# Side-chain changes in a minibinder against a Burkholderiaceae cupin domain

The target is an (S)-ureidoglycine aminohydrolase cupin domain-containing protein from Burkholderiaceae.

Target sequence: MNAFSTTPTISSERAPADIEHMIAGWETWHCDSSTFQHRYVPGATFYVVKGRARLSFAHGVQLDIEGGDFVSIGEGAEALWDIFAPIETRYTYHDGA

Starting minibinder, 83 residues: HLSMLRFLLRRMARERRQFQQNMAEKLDLLELALQNGSGEAEEVIEEIIRTYREYRREVRFFLKMFRAFLRMIEEEEEEEEEQ

Here is the predicted structure of the unmutated complex.
Amino acid sequence: MNAFSTTPTISSERAPADIEHMIAGWETWHCDSSTFQHRYVPGATFYVVKGRARLSFAHGVQLDIEGGDFVSIGEGAEALWDIFAPIETRYTYHDGA
Amino acid sequence: HLSMLRFLLRRMARERRQFQQNMAEKLDLLELALQNGSGEAEEVIEEIIRTYREYRREVRFFLKMFRAFLRMIEEEEEEEEEQ
Repeated sequence: MNAFSTTPTISSERAPADIEHMIAGWETWHCDSSTFQHRYVPGATFYVVKGRARLSFAHGVQLDIEGGDFVSIGEGAEALWDIFAPIETRYTYHDGA
Repeated sequence: HLSMLRFLLRRMARERRQFQQNMAEKLDLLELALQNGSGEAEEVIEEIIRTYREYRREVRFFLKMFRAFLRMIEEEEEEEEEQ
């Protein structure tokens, strides 16, 4: 809990079995093993099709993600991505469009 | 499709709880800043507005997902009727 600032939403959970039907229009992103930083403006939600990575955020928050995971990251979050196995995601941004 | 519905509703409930907690904390901070008579009140107000706007965006995203879920059900019903 952060008493003096808004903490961006950062969550990961297992996707339900029929998730791919819901995300048919989402963009695809693929990335080989690598390390990089990314700041979310706007926030994004993505489904991990395959691969493995660790996302590190402020205040010791970490997510370990793999195929089958559904991940949401709020605007303003800055993530250090460590991709351990080539990853493929289906993603969309949170803006109202 | 019951698992998808539960997934969407649980996520919405979680997002709502987080928003309510964040706003309560920010309102407490605003009250303290106003008592101290400092420029900190303006910063807290900006944080409140930002928190509300972020929540509104998350609700819009949820509604987009919920509409996609309803379309999925409708498509499955149409396929069943054609058989």

The site combines a nonpolar surface (target P16, I19, M22, W26 and F70), acidic residues (target E13, D18, E75 and D95) and the target's N-terminal loop. The binder's first helix sets M4 and F7 on the nonpolar surface and pairs R11 and R14 with target E13. Its second helix contributes F61, M65, F69 and M72.

All structures are computed, and each verdict on binding is a prediction from a modeled interface, not a measurement. Each design is made from, and compared with, the current lead. Mutations always refer to the binder.

## Design 1: M72E

M72E is predicted to weaken binding greatly. The methionine packs against target H21 and M22, whereas the glutamate variant yields no reliable complex. A negative charge probably suits this partly nonpolar patch poorly.

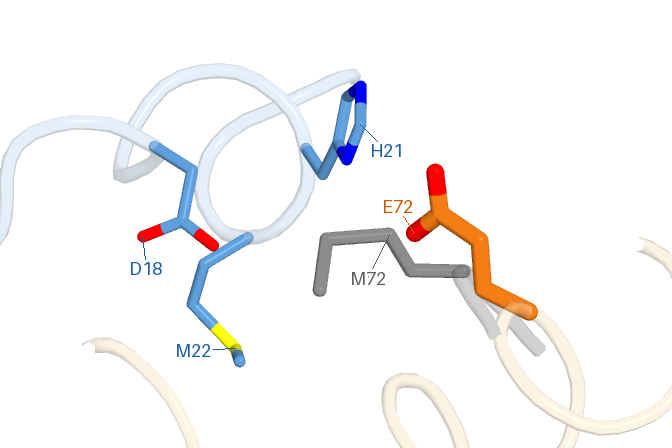
M72E near target D18, H21 and M22, with the old side chain gray, the new one orange and target residues blue. Each close-up shows one of several predicted models, with close polar atoms joined by dashes; only those that persist from model to model count as bonds in the text.

## Design 2: S3N, M4I, E54N, F69S

The calculation disfavors S3N, M4I, E54N and F69S together. I4 gives up methionine's contacts with target P16 and I19 while reaching H21. Binder positions 65, 69 and 72 all stop packing on target M22, and although L8 now meets it, thinner coverage there may explain the decline.

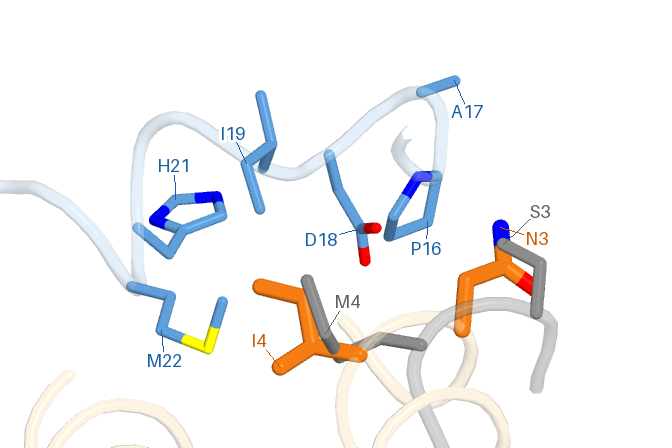
M4I and S3N beside target P16, D18, I19, H21 and M22.

## Design 3: L32E, E47Q, F61L, F69A

Combining L32E, E47Q, F61L and F69A is expected to reduce affinity. The complex cannot be modeled with confidence. In the lead, F61 lies against target W26, T45, T92 and H94, and F69 against target M22, so shrinking both rings plausibly removes needed packing.

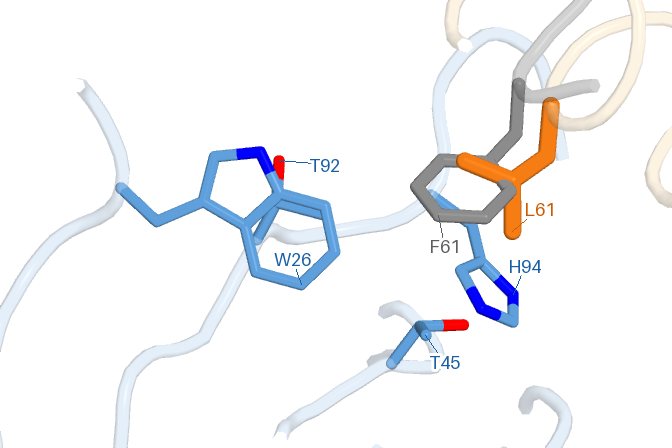
F61L among target W26, T45, T92 and H94.

## Design 4: R60K

R60K is predicted to strengthen binding and becomes the current lead. The arginine only grazes target G96, and the lysine makes no stable contact. Nearby, binder R57 gains packing and a salt bridge with target D95, so the benefit may be indirect.

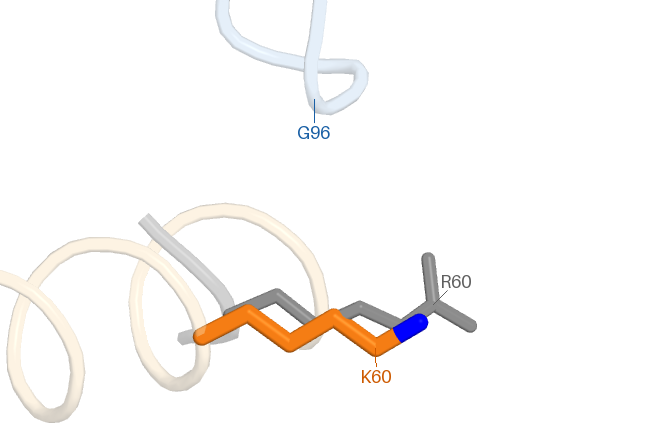
R60K near target G96.

## Design 5: F7Y, E15Y, E47Y

F7Y, E15Y and E47Y are strongly disfavored by the calculation. No dependable binding arrangement emerges. F7 ordinarily rests on target E13, P16 and F70, where an added hydroxyl may fit badly, but tyrosine at 47 could also crowd target S5 and T6.

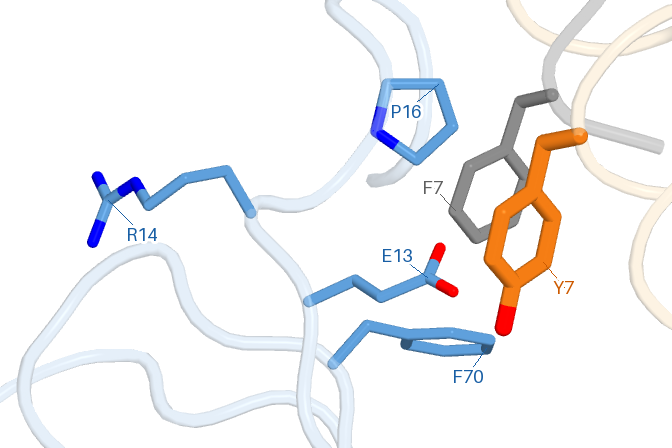
F7Y against target E13, R14, P16 and F70.

## Design 6: F7H, Q18Y, E47H

With F7H, Q18Y and E47H, expected affinity falls sharply. The binder's placement is again uncertain. Histidine offers a smaller, more polar ring to target P16 and F70, although the simultaneous change at 47 prevents blaming position 7 alone.

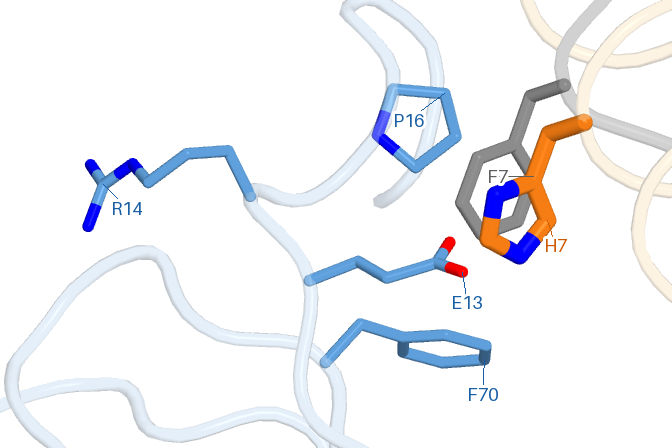
F7H against target E13, R14, P16 and F70.

## Design 7: L30H, E54D, F69A

L30H, E54D and F69A are predicted to weaken binding severely. No credible complex results. In the lead, L30 has no lasting target contact and E54 only brushes target G74 and E75, which makes removing the F69 ring from target M22 a reasonable suspect.

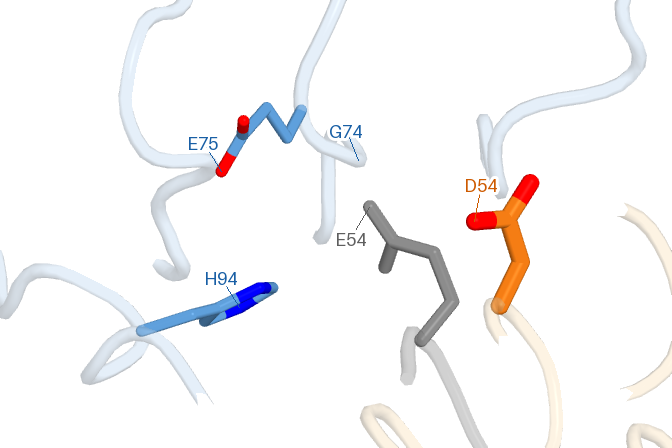
E54D near target G74, E75 and H94.

## Design 8: H1S

The calculation heavily disfavors H1S. Serine hydrogen-bonds to target D18, which histidine hardly reaches, while binder R57 loses its salt bridge to target D95. These modest changes do not explain so large an effect.

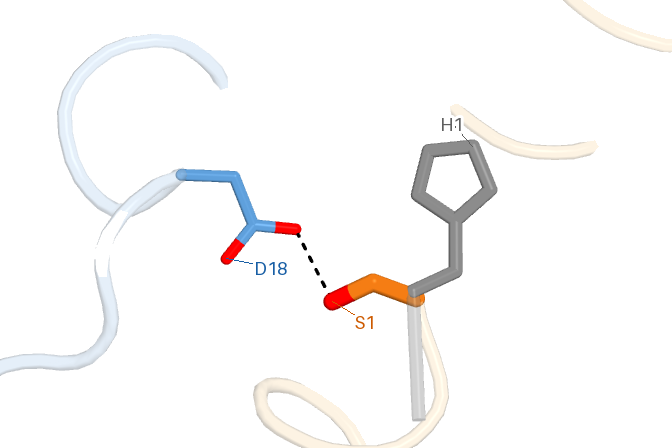
H1S beside target D18.

## Design 9: F7Y, E15D, E25I, F69Y

A large reduction in affinity is expected from F7Y, E15D, E25I and F69Y. The model finds no convincing placement. Both phenylalanines gain hydroxyls, which may be costly to bury against target F70 and M22 without hydrogen-bond partners.

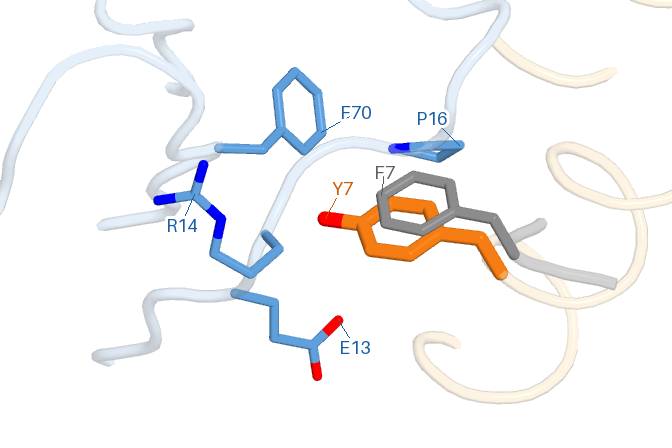
F7Y beside target E13, R14, P16 and F70.

## Design 10: S3E, M4L, K26L

S3E, M4L and K26L are predicted to weaken binding. L4 keeps target D18, I19 and M22 but releases P16, which E3 takes up, and L26 reaches target T6. Binder R57 loses its salt bridge to target D95 and M72 leaves target M22, but the mixed changes identify no clear cause.

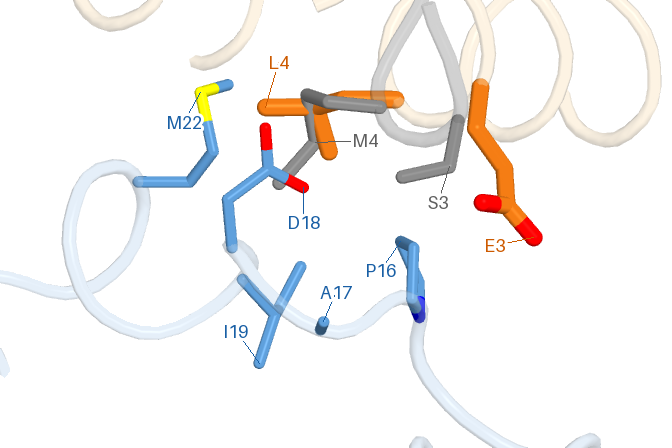
M4L and S3E along target P16, A17, D18, I19 and M22.

## Design 11: F7L, F61M, A68F, M72F

F7L, F61M, A68F and M72F are disfavored by the calculation. The binder shifts on the site. L7 keeps the phenylalanine's partners, but M61 trades target W26, T45 and F70 for H94. F68 reaches target W26 and T92, apparently without compensating, while binder R57 loses its salt bridges to target E75 and D95.

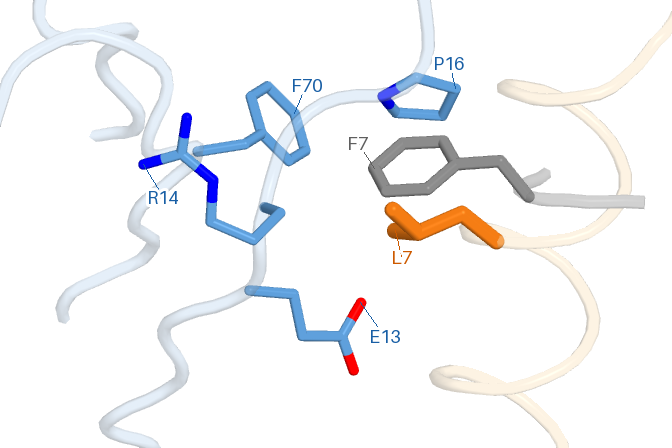
F7L against target E13, R14, P16 and F70.

## Design 12: S3E, E58I, F62Y

S3E, E58I and F62Y are expected to enhance affinity, and all three join R60K in the current lead. E3 packs on target P16, which serine only skims, while I58 and Y62 make little or no target contact. Binder F7 gains target A15, R10 pairs with target E13 and R11 packs on target F70, suggesting a better-seated first helix. The R57 salt bridge to target D95 disappears, so it seems dispensable.

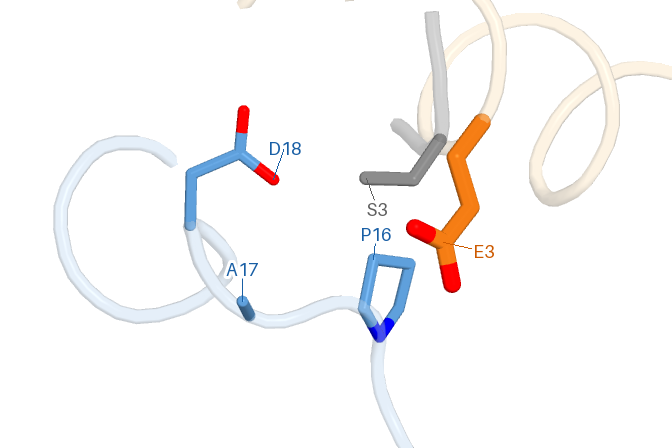
S3E beside target P16, A17 and D18.

## Design 13: M4L, E47A, E77L

M4L, E47A and E77L leave predicted binding essentially unchanged and are not retained. L4 preserves methionine's contacts except target P16, and A47 still packs on target F4. Hydrogen bonds gained by binder H1 and K26 may offset those lost by K60 and K64 at the target's C-terminus.

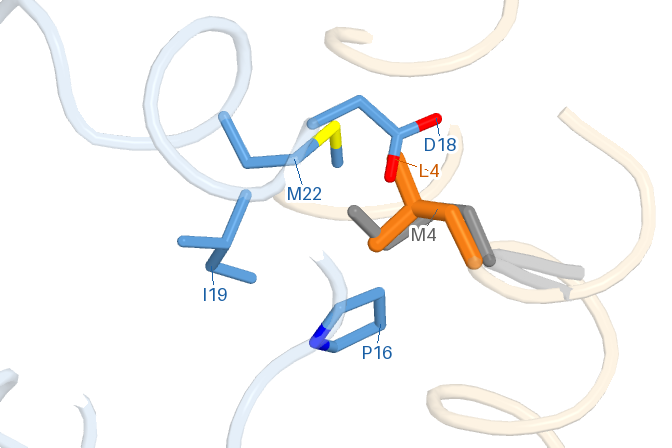
M4L among target P16, D18, I19 and M22.

## Design 14: E15N, E47Q, E54D

Together, E15N, E47Q and E54D are predicted to weaken binding markedly. N15 loses the hydrogen bond to target T9, and Q47 no longer packs on target F4. The shorter D54 stays near the like charge of target E75 but forfeits the backbone hydrogen bond and packing that probably offset the repulsion.

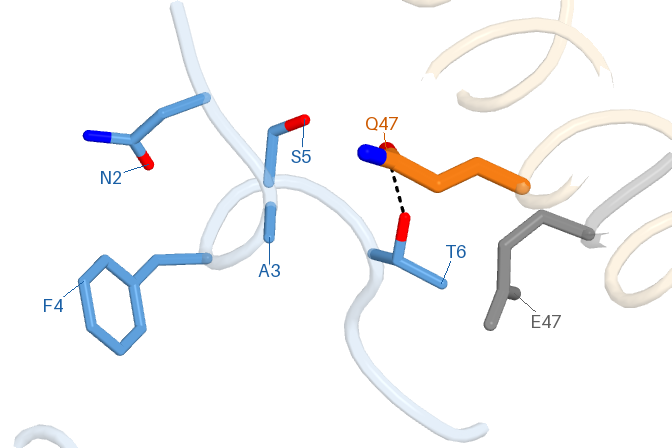
E47Q beside the target segment from N2 to T6.

## Design 15: M4L, L8V, K26L, E40D

The calculation favors M4L, L8V, K26L and E40D, which together give the current lead. L26 exchanges lysine's hydrogen bond to the target F4 backbone for packing on target T6. L4 again covers target D18, I19 and M22, while V8 and D40 keep their predecessors' contacts. Binder H1 and R50 gain hydrogen bonds to target D18 and T6, respectively. All three mutations of design 10 are now present, so their effect appears to depend on the surrounding sequence.

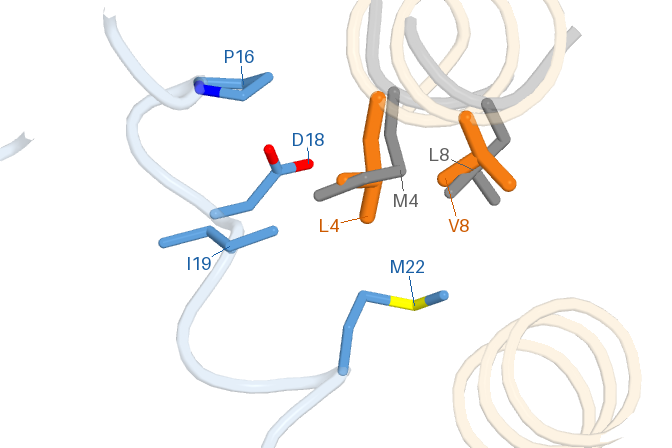
M4L and L8V near target P16, D18, I19 and M22.

## Design 16: R11L, N22R, E47A, T51A

R11L, N22R, E47A and T51A are expected to reduce affinity. L11 still packs on target F70 but cannot form arginine's salt bridge to target E13 or hydrogen bond to target S72. R22 adds a hydrogen bond to target T6, but binder positions 47 and 50 lose theirs. The net loss of polar pairing is a likely cause.

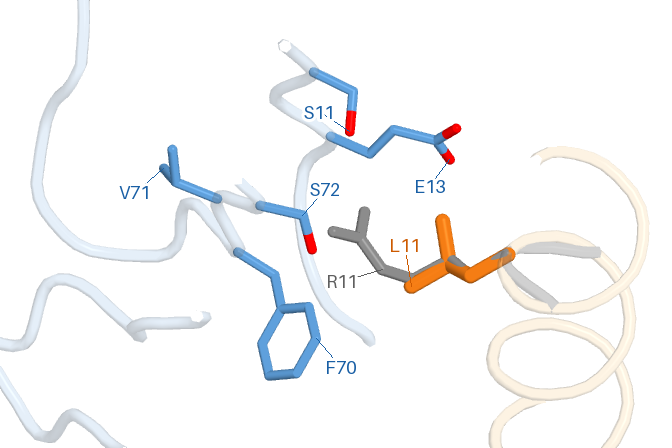
R11L among target S11, E13, F70, V71 and S72.

## Design 17: R11Y, E54Y, R57I, K60Y

Predicted binding is far weaker with R11Y, E54Y, R57I and K60Y. Y11 packs well and hydrogen-bonds to the target backbone, but the salt bridge to target E13 is gone. Target E75 loses its salt bridges from binder positions 50 and 57. Removing three positive charges probably costs more at this acidic site than the new packing returns.

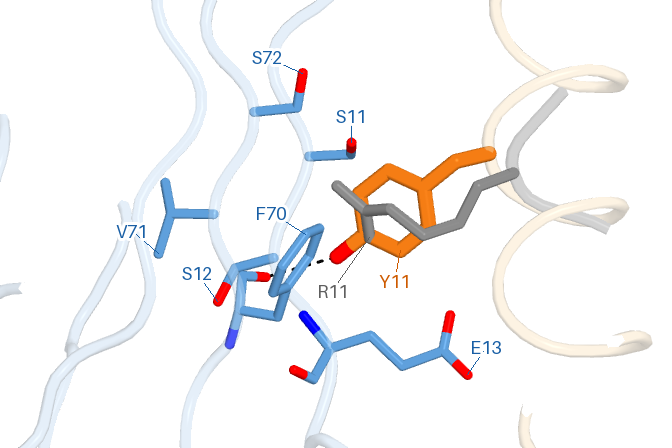
R11Y among target S11, S12, E13, F70, V71 and S72.

## Design 18: A68G

A68G is disfavored by the calculation. Alanine's methyl group packs on target M22, which glycine scarcely reaches. Glycine may also destabilize the helix.

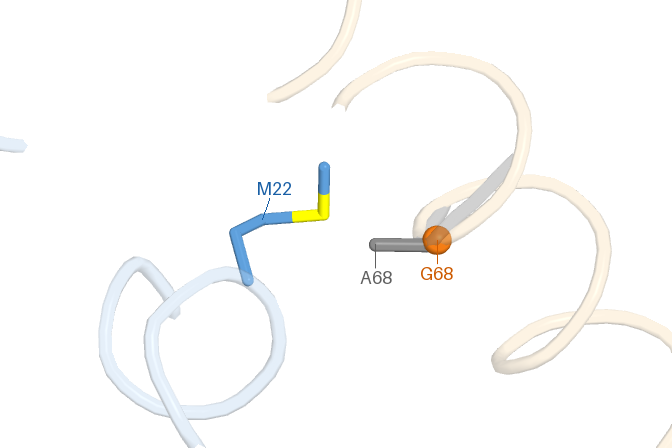
A68G beside target M22.

## The resulting binder

Design 15 is the best overall and is predicted to bind far more strongly than the starting design, with a confidently modeled interface. It carries S3E, M4L, L8V, K26L, E40D, E58I, R60K and F62Y.

Final sequence: HLELLRFVLRRMARERRQFQQNMAELLDLLELALQNGSGDAEEVIEEIIRTYREYRRIVKFYLKMFRAFLRMIEEEEEEEEEQ

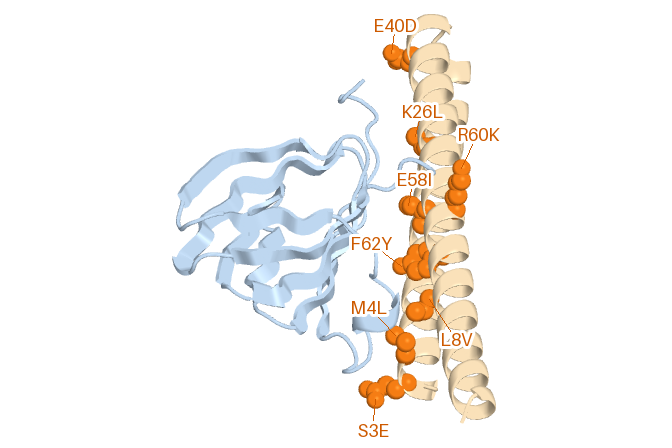
The final complex, with the target pale blue, the binder pale orange and side chains that differ from the start as orange spheres.

## What the target wants from a binder

The predictions favor nonpolar coverage of target M22 by binder L4 (or methionine), M65, A68, F69 and M72. They also favor phenylalanine at binder 7, against target P16 and F70, and at binder 61, against target W26.

Around this core, they favor arginines at binder 10, 11 and 14 facing target E13, and at 50 and 57 facing target E75. Binder E15, N22, L26 and E47 hold the target's N-terminal loop, while E54 reaches the backbone of target E75.

Single mutations support keeping binder H1 and K60 and avoiding glutamate at 72 or glycine at 68. Combined mutations argue, less directly, against polar rings at 7, smaller side chains at 54, 61 or 69, and trading the arginines' salt bridges for packing.